# Design review: a nanobody against a NADAR domain-containing protein

The nanobody covers a largely helical surface of a NADAR domain-containing protein from Gammaproteobacteria, along with neighbouring strands and loops. Methionine, leucine and proline side chains lie there among polar and charged ones.

Target sequence: MFEHDLTLEKAYHFARFDGDHLLSTASDHPILLEAQTWRTVEHYYQAHIAGSPKWVAAIVDAKSAKDAYAINKPWYRFHKKGWRSERRVLMTRALYTKVQMYPEVLQALMETEELMVIETSAYDHYWGIGRDQRGDNMLGKIWMDIRRKMTEKNSESQAPS

Starting nanobody: QVQLQESGGGLVQPGGSLRLSCAASGSSFTVLFMGWYRQAPGKQREPVAISDGEGTTWYAEPVKGRFTISRDNAQNKVYLQMNSLKPEDTAVYYCWLGTEDSVFPSWGQGTQVTVSS

This is the structural model for those sequences.
């Protein structure tokens, strides 16, 4: 990332697996989606990229987001075919649902205002910024997209007639 | 533009039951999620039960098996049946509603539930 230190100093940071953070995928905010309850956003995401029904069942039963993630981590547990092209949509769907279900999550997101939102994973260069700060930061981008959509919707509903 | 009004709160002994009602009024709107939050004195407001438009429900662990959320789409009402009430359930209960038409949820004024002997 070529961004200067001032941009990073004013950025909003969160960690994917910080269960106490309202913007994490690991927080205790079950989502209602596809006619069932998913214990966390991470459970939903991991279940949908899993390569077999056996692993899906194990993920659904996992006690934490970190445990759900761990089930798909070994290289020999192949993911669903085409998972890389679907992962952004799957994560966006889950996070948007979380925002719709939990007013405190929506409030936390809107309080980030105009800040760059950064997921601080050291080793995940797709979802996070990475140790070298050159990752895609896709979780942050998804949050900023949701924030922008909500800001636009709010401006339209408050416009004078 | 949606207005919510709760009713059904009150004083009840431990082990008793109450049924909270929430009536939604206003212009035409499309409901995405609805539910109940509660706030005890000195504590943060917390979710109790949430329902989507398809009938899927979620309950917080302290109330599972004791509380039941339901809705009457024809009358635009949502209910919370609260059974086996405990002193720990004492709080102001807020109905809330998320719609396609608004960014922020609508909240009711709250109804007091007090469980004491």
């Amino acid at each position: 990332m070529f961004e200067h230190d001032l941009t990073l100093e004013k950025a909003y940071h969160f960690a994917r697996f910080d269960g106490d953070h309202l913007l994490s995928t690991a927080s205790d905010h079950p989502i209602l989606l596809e006619a069932q309850t998913w214990r966390t956003v991470e459970h939903y995401y991991q279940a949908h990229i899993a390569g077999s029904p056996k692993w899906v069942a194990a993920i659904v039963d996992a006690k934490s987001a970190k445990d759900a993630y761990a089930i798909n981590k070994p290289w020999y547990r192949f993911h669903k075919k085409g998972w890389r092209s679907e992962r952004r949509v799957l994560m966006t769907r889950a996070l948007y649902t979380k925002v719709q279900m939990y007013p405190e999550v929506l409030q936390a997101l809107m309080e980030t205002e105009e800040l760059m939102v950064i997921e601080t994973s050291a080793y995940d260069h797709y979802w996070g910024i990475g140790r070298d700060q050159r990752g895609d930061n896709m979780l942050g981008k998804i949050w900023m997209d949701i924030r922008r959509k909500m800001t636009e919707k709010n401006s339209e509903s408050q416009a004078p007639s | 533009q949606v207005q919510l009004q709760e009713s059904g709160g009150g004083l009840v002994q431990p082990g008793g039951s109450l049924r909270l009602s929430c009536a939604a009024s206003g212009s035409s709107f499309t409901v995405l999620f609805m539910g109940w939050y509660r706030q005890a004195p000195g504590k943060q407001r917390e979710p109790v039960a949430i329902s989507d438009g398809e009938g899927t429900t979620w309950y917080a662990e302290p109330v599972k098996g004791r509380f039941t959320i339901s809705r009457d789409n024809a009358q635009n009402k949502v209910y919370l049946q609260m059974n086996s009430l405990k002193p720990e359930d004492t709080a102001v209960y807020y109905c809330w509603l998320g719609t396609e038409d608004s960014v922020f949820p609508s909240w009711g004024q709250g109804t007091q539930v007090t469980v004491s002997s």

Numbering is sequential along each chain and follows no antibody scheme. At the start, the binder's F33, I50 and W96 gather around target M101, while framework Y37 and W107 meet target P103. CDR2 reaches target P30, L32 and Q36, and CDR3 extends to target L106, M150, K153 and N154. All structures and effects on binding here are computed predictions, not measurements.

## Trial 1: T57→I

T57→I in CDR2 is predicted to be helpful and is carried forward. Threonine and isoleucine both only graze target L32 and T37, so the contacts do not explain the gain.

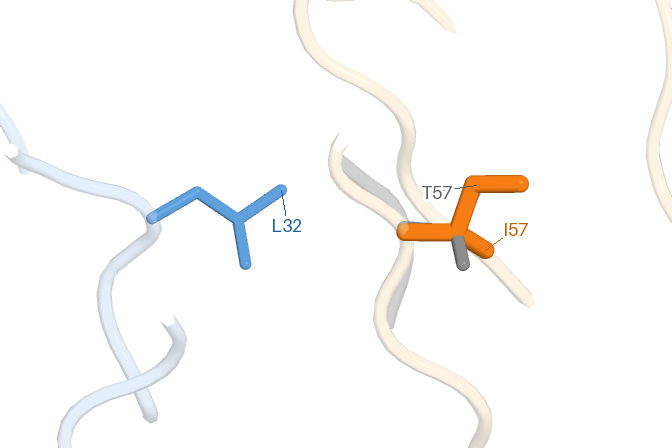
T57→I beside target L32, with the old side chain gray, the new one orange and the target blue. Dashes in these pictures mark polar contacts in a single prediction; a bond that most other predictions lack is treated as absent in the text.

## Trial 2: F33→V

The prediction for F33→V in CDR1 is harmful, so phenylalanine stays. In the best design so far, its ring lies against target T97, Q100 and M101. Valine keeps only M101, probably because it is too short to span this stretch of helix.

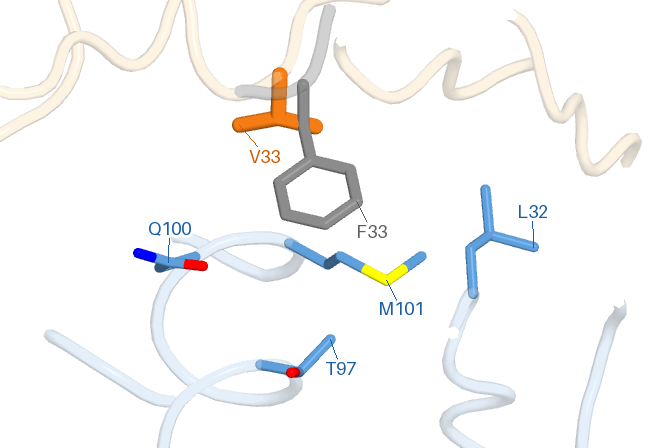
F33→V with target L32, T97, Q100 and M101.

## Trial 3: V103→E

V103→E in CDR3 is predicted to be very harmful and is dropped. Valine sits against target L106, M150, K153 and N154, whereas the glutamate variant cannot be placed reliably. Burying a charge beside leucine and methionine may cost more than the nearby lysine can repay.

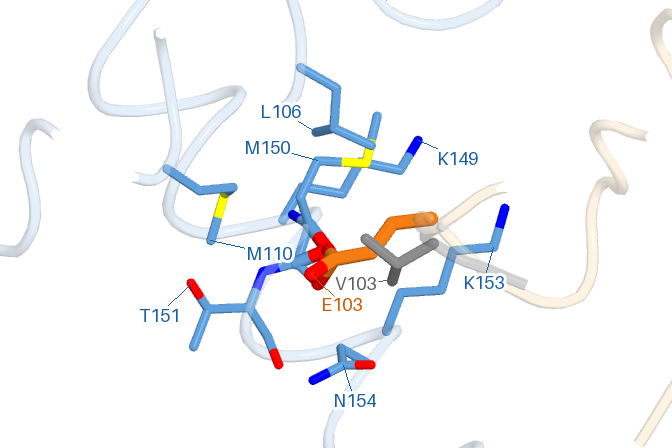
V103→E among target residues including L106, M150, K153 and N154.

## Trial 4: T56→D, W58→V and D101→E

Together, T56→D and W58→V in CDR2 and D101→E in CDR3 are predicted to be harmless, but bring no gain and are not kept. Binder position 56 holds target L32 and trades Q36 for A35. Valine at 58 retains tryptophan's contact with target P30 and adds L32. At 101, either acid brushes target K153, and glutamate also brushes S157. Gains and losses could be cancelling.

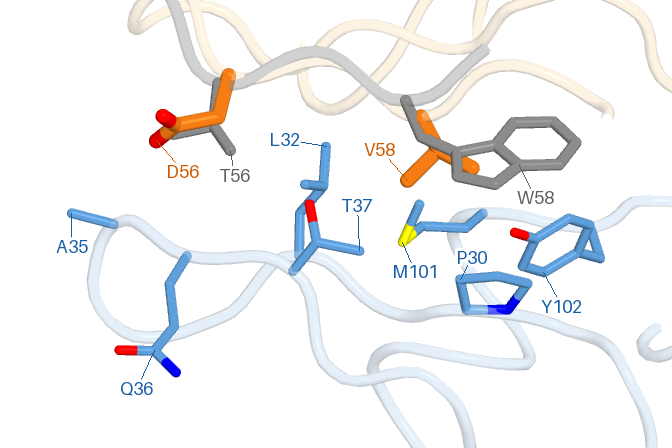
W58→V and T56→D with target residues including P30, L32, A35 and Q36.

## Trial 5: F33→L

F33→L is predicted to be very harmful, leaving the best design so far unchanged. The ring's contacts with target T97, Q100 and M101 give way to an uncertain binding arrangement. Leucine is also hydrophobic, which suggests that the flat aromatic shape matters here.

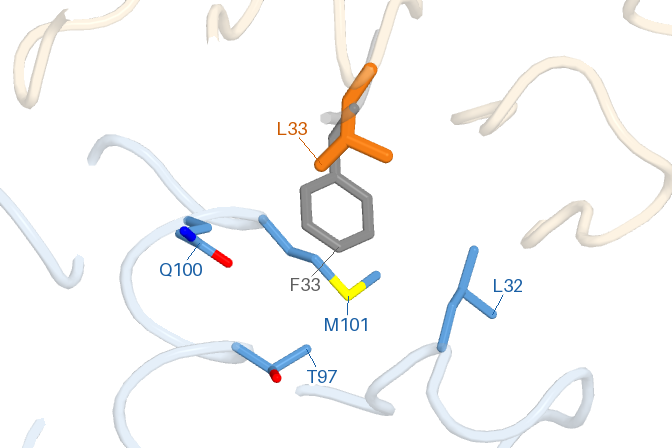
F33→L laid onto the earlier design's pose, with target L32, T97, Q100 and M101.

## Trial 6: I50→W, T56→Y and W96→Y

Combining I50→W and T56→Y in CDR2 with W96→Y in CDR3 is predicted to be very harmful, and none is retained. Beforehand, I50 meets target M101 and Y102, T56 meets target L32 and Q36, and W96 meets target M101 and P103. The variant has no dependable placement. Larger CDR2 side chains could crowd the interface while the smaller ring at 96 leaves a gap, but the effects cannot be separated.

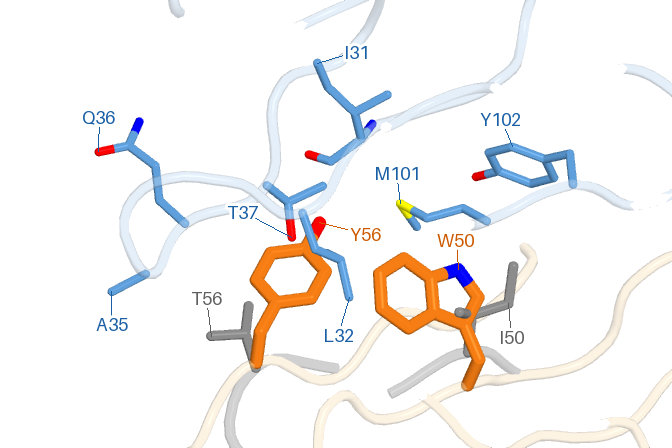
I50→W and T56→Y laid onto the earlier design's pose, near target L32, Q36, M101 and Y102.

## Trial 7: T56→D

On its own, T56→D is predicted to be harmful and is set aside. Aspartate again keeps target L32 and exchanges Q36 for A35, while binder W58 gains contact with L32. A carboxylate may sit poorly against these nonpolar side chains. The accompanying changes in trial 4 apparently offset that cost.

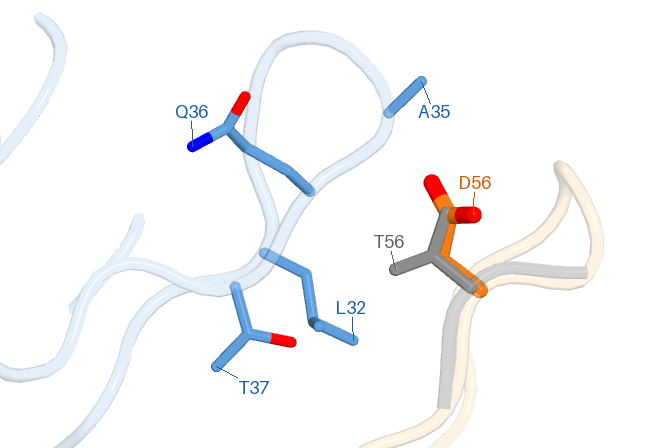
T56→D with target L32, A35, Q36 and T37.

## Trial 8: F33→I

A very harmful effect is predicted for F33→I, so F33 remains. Where phenylalanine covers target T97, Q100 and M101, isoleucine yields no trustworthy pose. Valine, leucine and isoleucine all fall short, consistent with a need for the ring's breadth, though the contacts do not explain why the smallest does least harm.

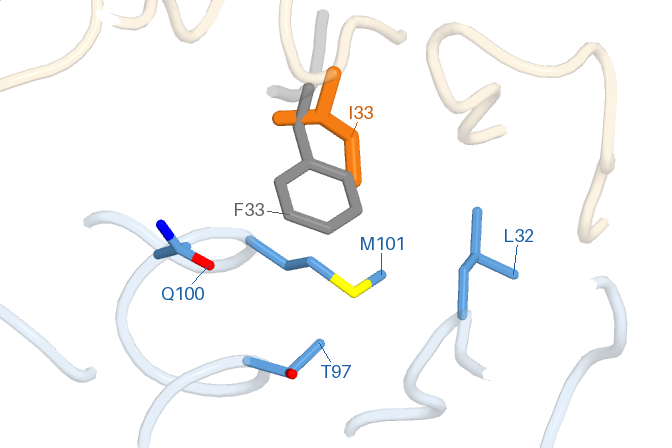
F33→I with target L32, T97, Q100 and M101.

## Trial 9: W96→F

W96→F in CDR3 is predicted to be very harmful and is discarded. Tryptophan rests on target M101 and P103, while phenylalanine loses P103 and only skims M101. Aromatic character alone seems insufficient, and the larger double ring probably supplies the necessary reach.

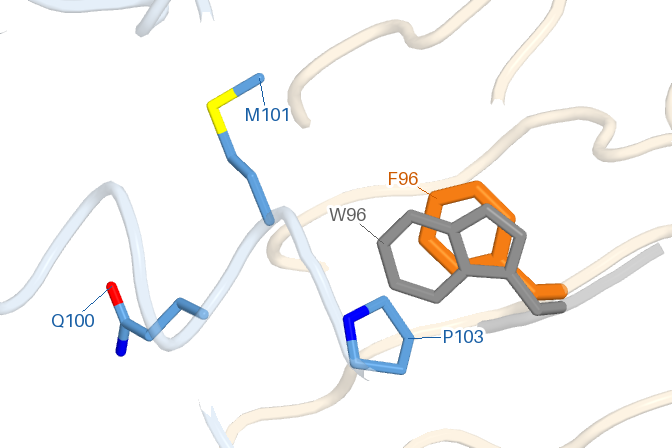
W96→F with target Q100, M101 and P103.

## Trial 10: S102→L

S102→L in CDR3 is predicted to be helpful and joins I57 in the best design so far. Serine makes only glancing contact with target K153, but leucine settles against target Y96, V99, Q100 and M150. Binder E100 also gains backbone hydrogen bonds to target Y96 and Q100. Leucine plausibly anchors the loop in a largely hydrophobic patch between helices.

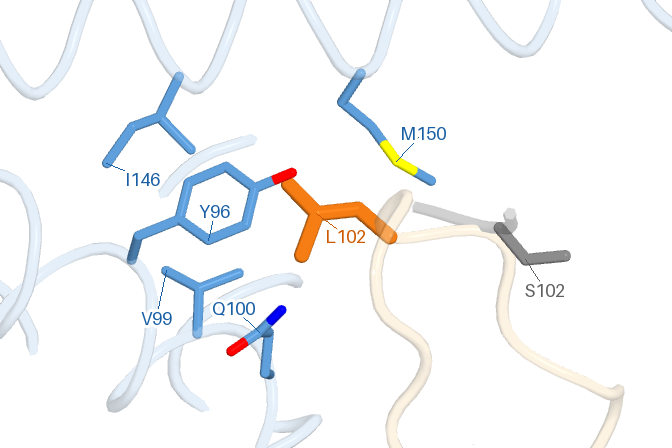
S102→L, with the old binder laid onto the new pose, among target Y96, V99, Q100, I146 and M150.

## Trial 11: S51→Q

The predicted effect of S51→Q in CDR2 is neutral, and serine stays. Both residues scarcely reach target L32, so the longer polar side chain appears to add nothing to the interface.

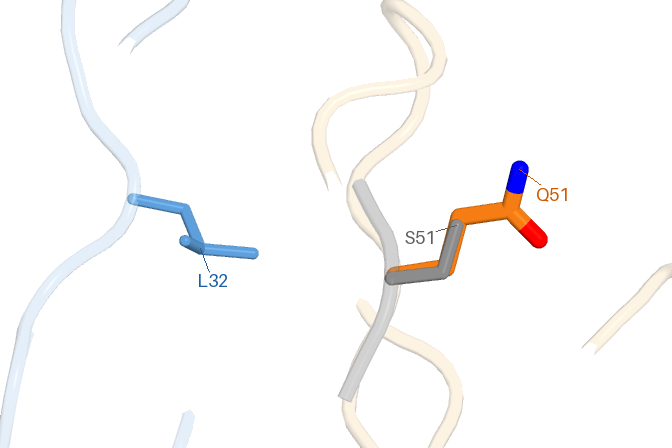
S51→Q beside target L32.

## Trial 12: T56→F, E100→L and L102→N

As a group, T56→F, E100→L and L102→N are predicted to be very harmful and are rejected. In the best design so far, T56 contacts target L32, A35 and Q36, while binder E100 and L102 hold the contacts gained in trial 10. The variant cannot be positioned with confidence. A polar amide in leucine's hydrophobic site is one possible cause, but added bulk at 56 or lost charge at 100 could also contribute.

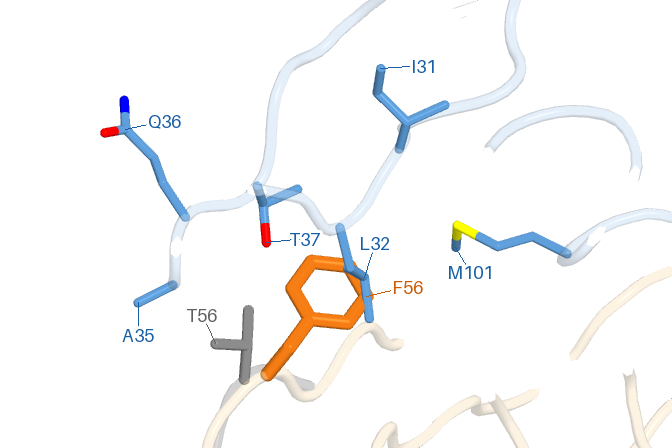
T56→F laid onto the earlier design's pose, with target residues including L32, A35 and Q36.

## Trial 13: D101→N

D101→N in CDR3 is predicted to be harmless, with no gain to carry forward. Aspartate lies against target K153, whereas asparagine finds no stable partner, and binder T99 loses its backbone hydrogen bond to target Q100. Neither that bond nor the negative charge seems essential.

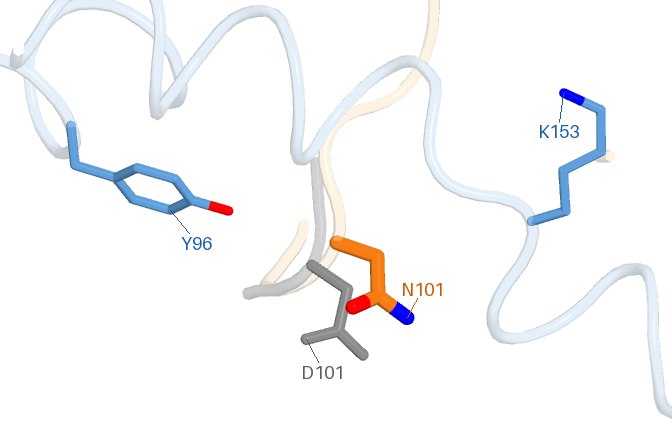
D101→N with target Y96 and K153.

## Trial 14: T99→S

T99→S in CDR3 comes out neutral in the prediction and is not adopted. Both residues make a backbone hydrogen bond to target Q100, so threonine's extra methyl group appears dispensable.

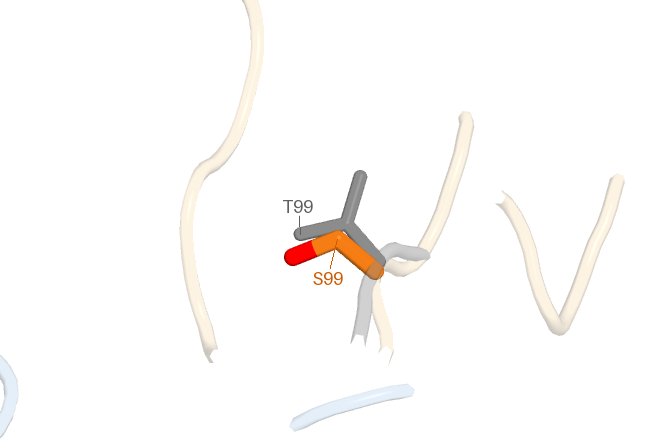
T99→S, with no target residue near enough to be drawn.

## Trial 15: D52→S, I57→T and D101→E

D52→S and I57→T in CDR2, made with D101→E in CDR3, are predicted to be helpful, and all are kept. Each position retains its partners: 52 rests on target L32, 57 grazes target L32 and T37, and 101 lies against target K153. Binder E100 loses its backbone hydrogen bonds to target Y96 and Q100, and binder L102 loses target V99.

These contacts do not explain the gain. Removing a charge beside target L32 might help, as might a longer acid near K153, but no single change can be credited.

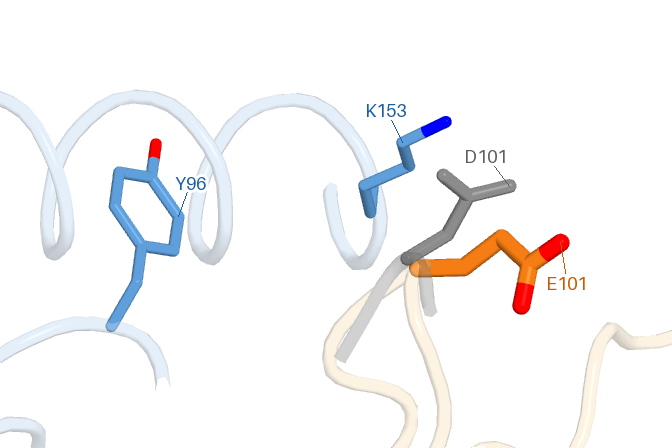
D101→E with target Y96 and K153.

## The resulting design: D52→S, D101→E and S102→L

The best design overall comes from trial 15: QVQLQESGGGLVQPGGSLRLSCAASGSSFTVLFMGWYRQAPGKQREPVAISSGEGTTWYAEPVKGRFTISRDNAQNKVYLQMNSLKPEDTAVYYCWLGTEELVFPSWGQGTQVTVSS

With position 57 back to threonine, it differs from the start by D52→S, D101→E and S102→L. Its interface is confidently modelled, and its predicted binding is far better than that of the starting design.

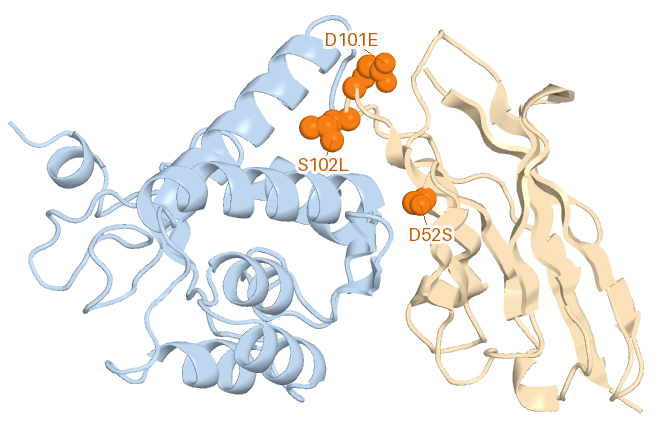
The whole final complex, with the target pale blue, the binder pale orange and the side chains changed from the start as orange spheres.

## What this target wants from a binder

The predictions favor large aromatics at the centre: phenylalanine at binder position 33 against target T97, Q100 and M101, and tryptophan at 96 against target P103. Binder I50, Y37 and W107 surround them, though none is tested alone.

In CDR3, they favor leucine at 102 against target Y96, Q100 and M150, while the untested F104 covers target L106 and M110. Valine is preferred to glutamate at 103, although it is not among the final design's main contacts. In CDR2, they favor small, uncharged residues near target L32, namely threonine at 56 and, less certainly, serine at 52. Binder positions 51, 99 and 101 tolerate the polar replacements tried.

The predictions argue against aliphatic replacements at binder position 33, a smaller ring at 96, and an acid introduced alone at 56 or 103. Bulky aromatics at 50 or 56 and asparagine at 102 also warrant caution, though they appear only in combined changes.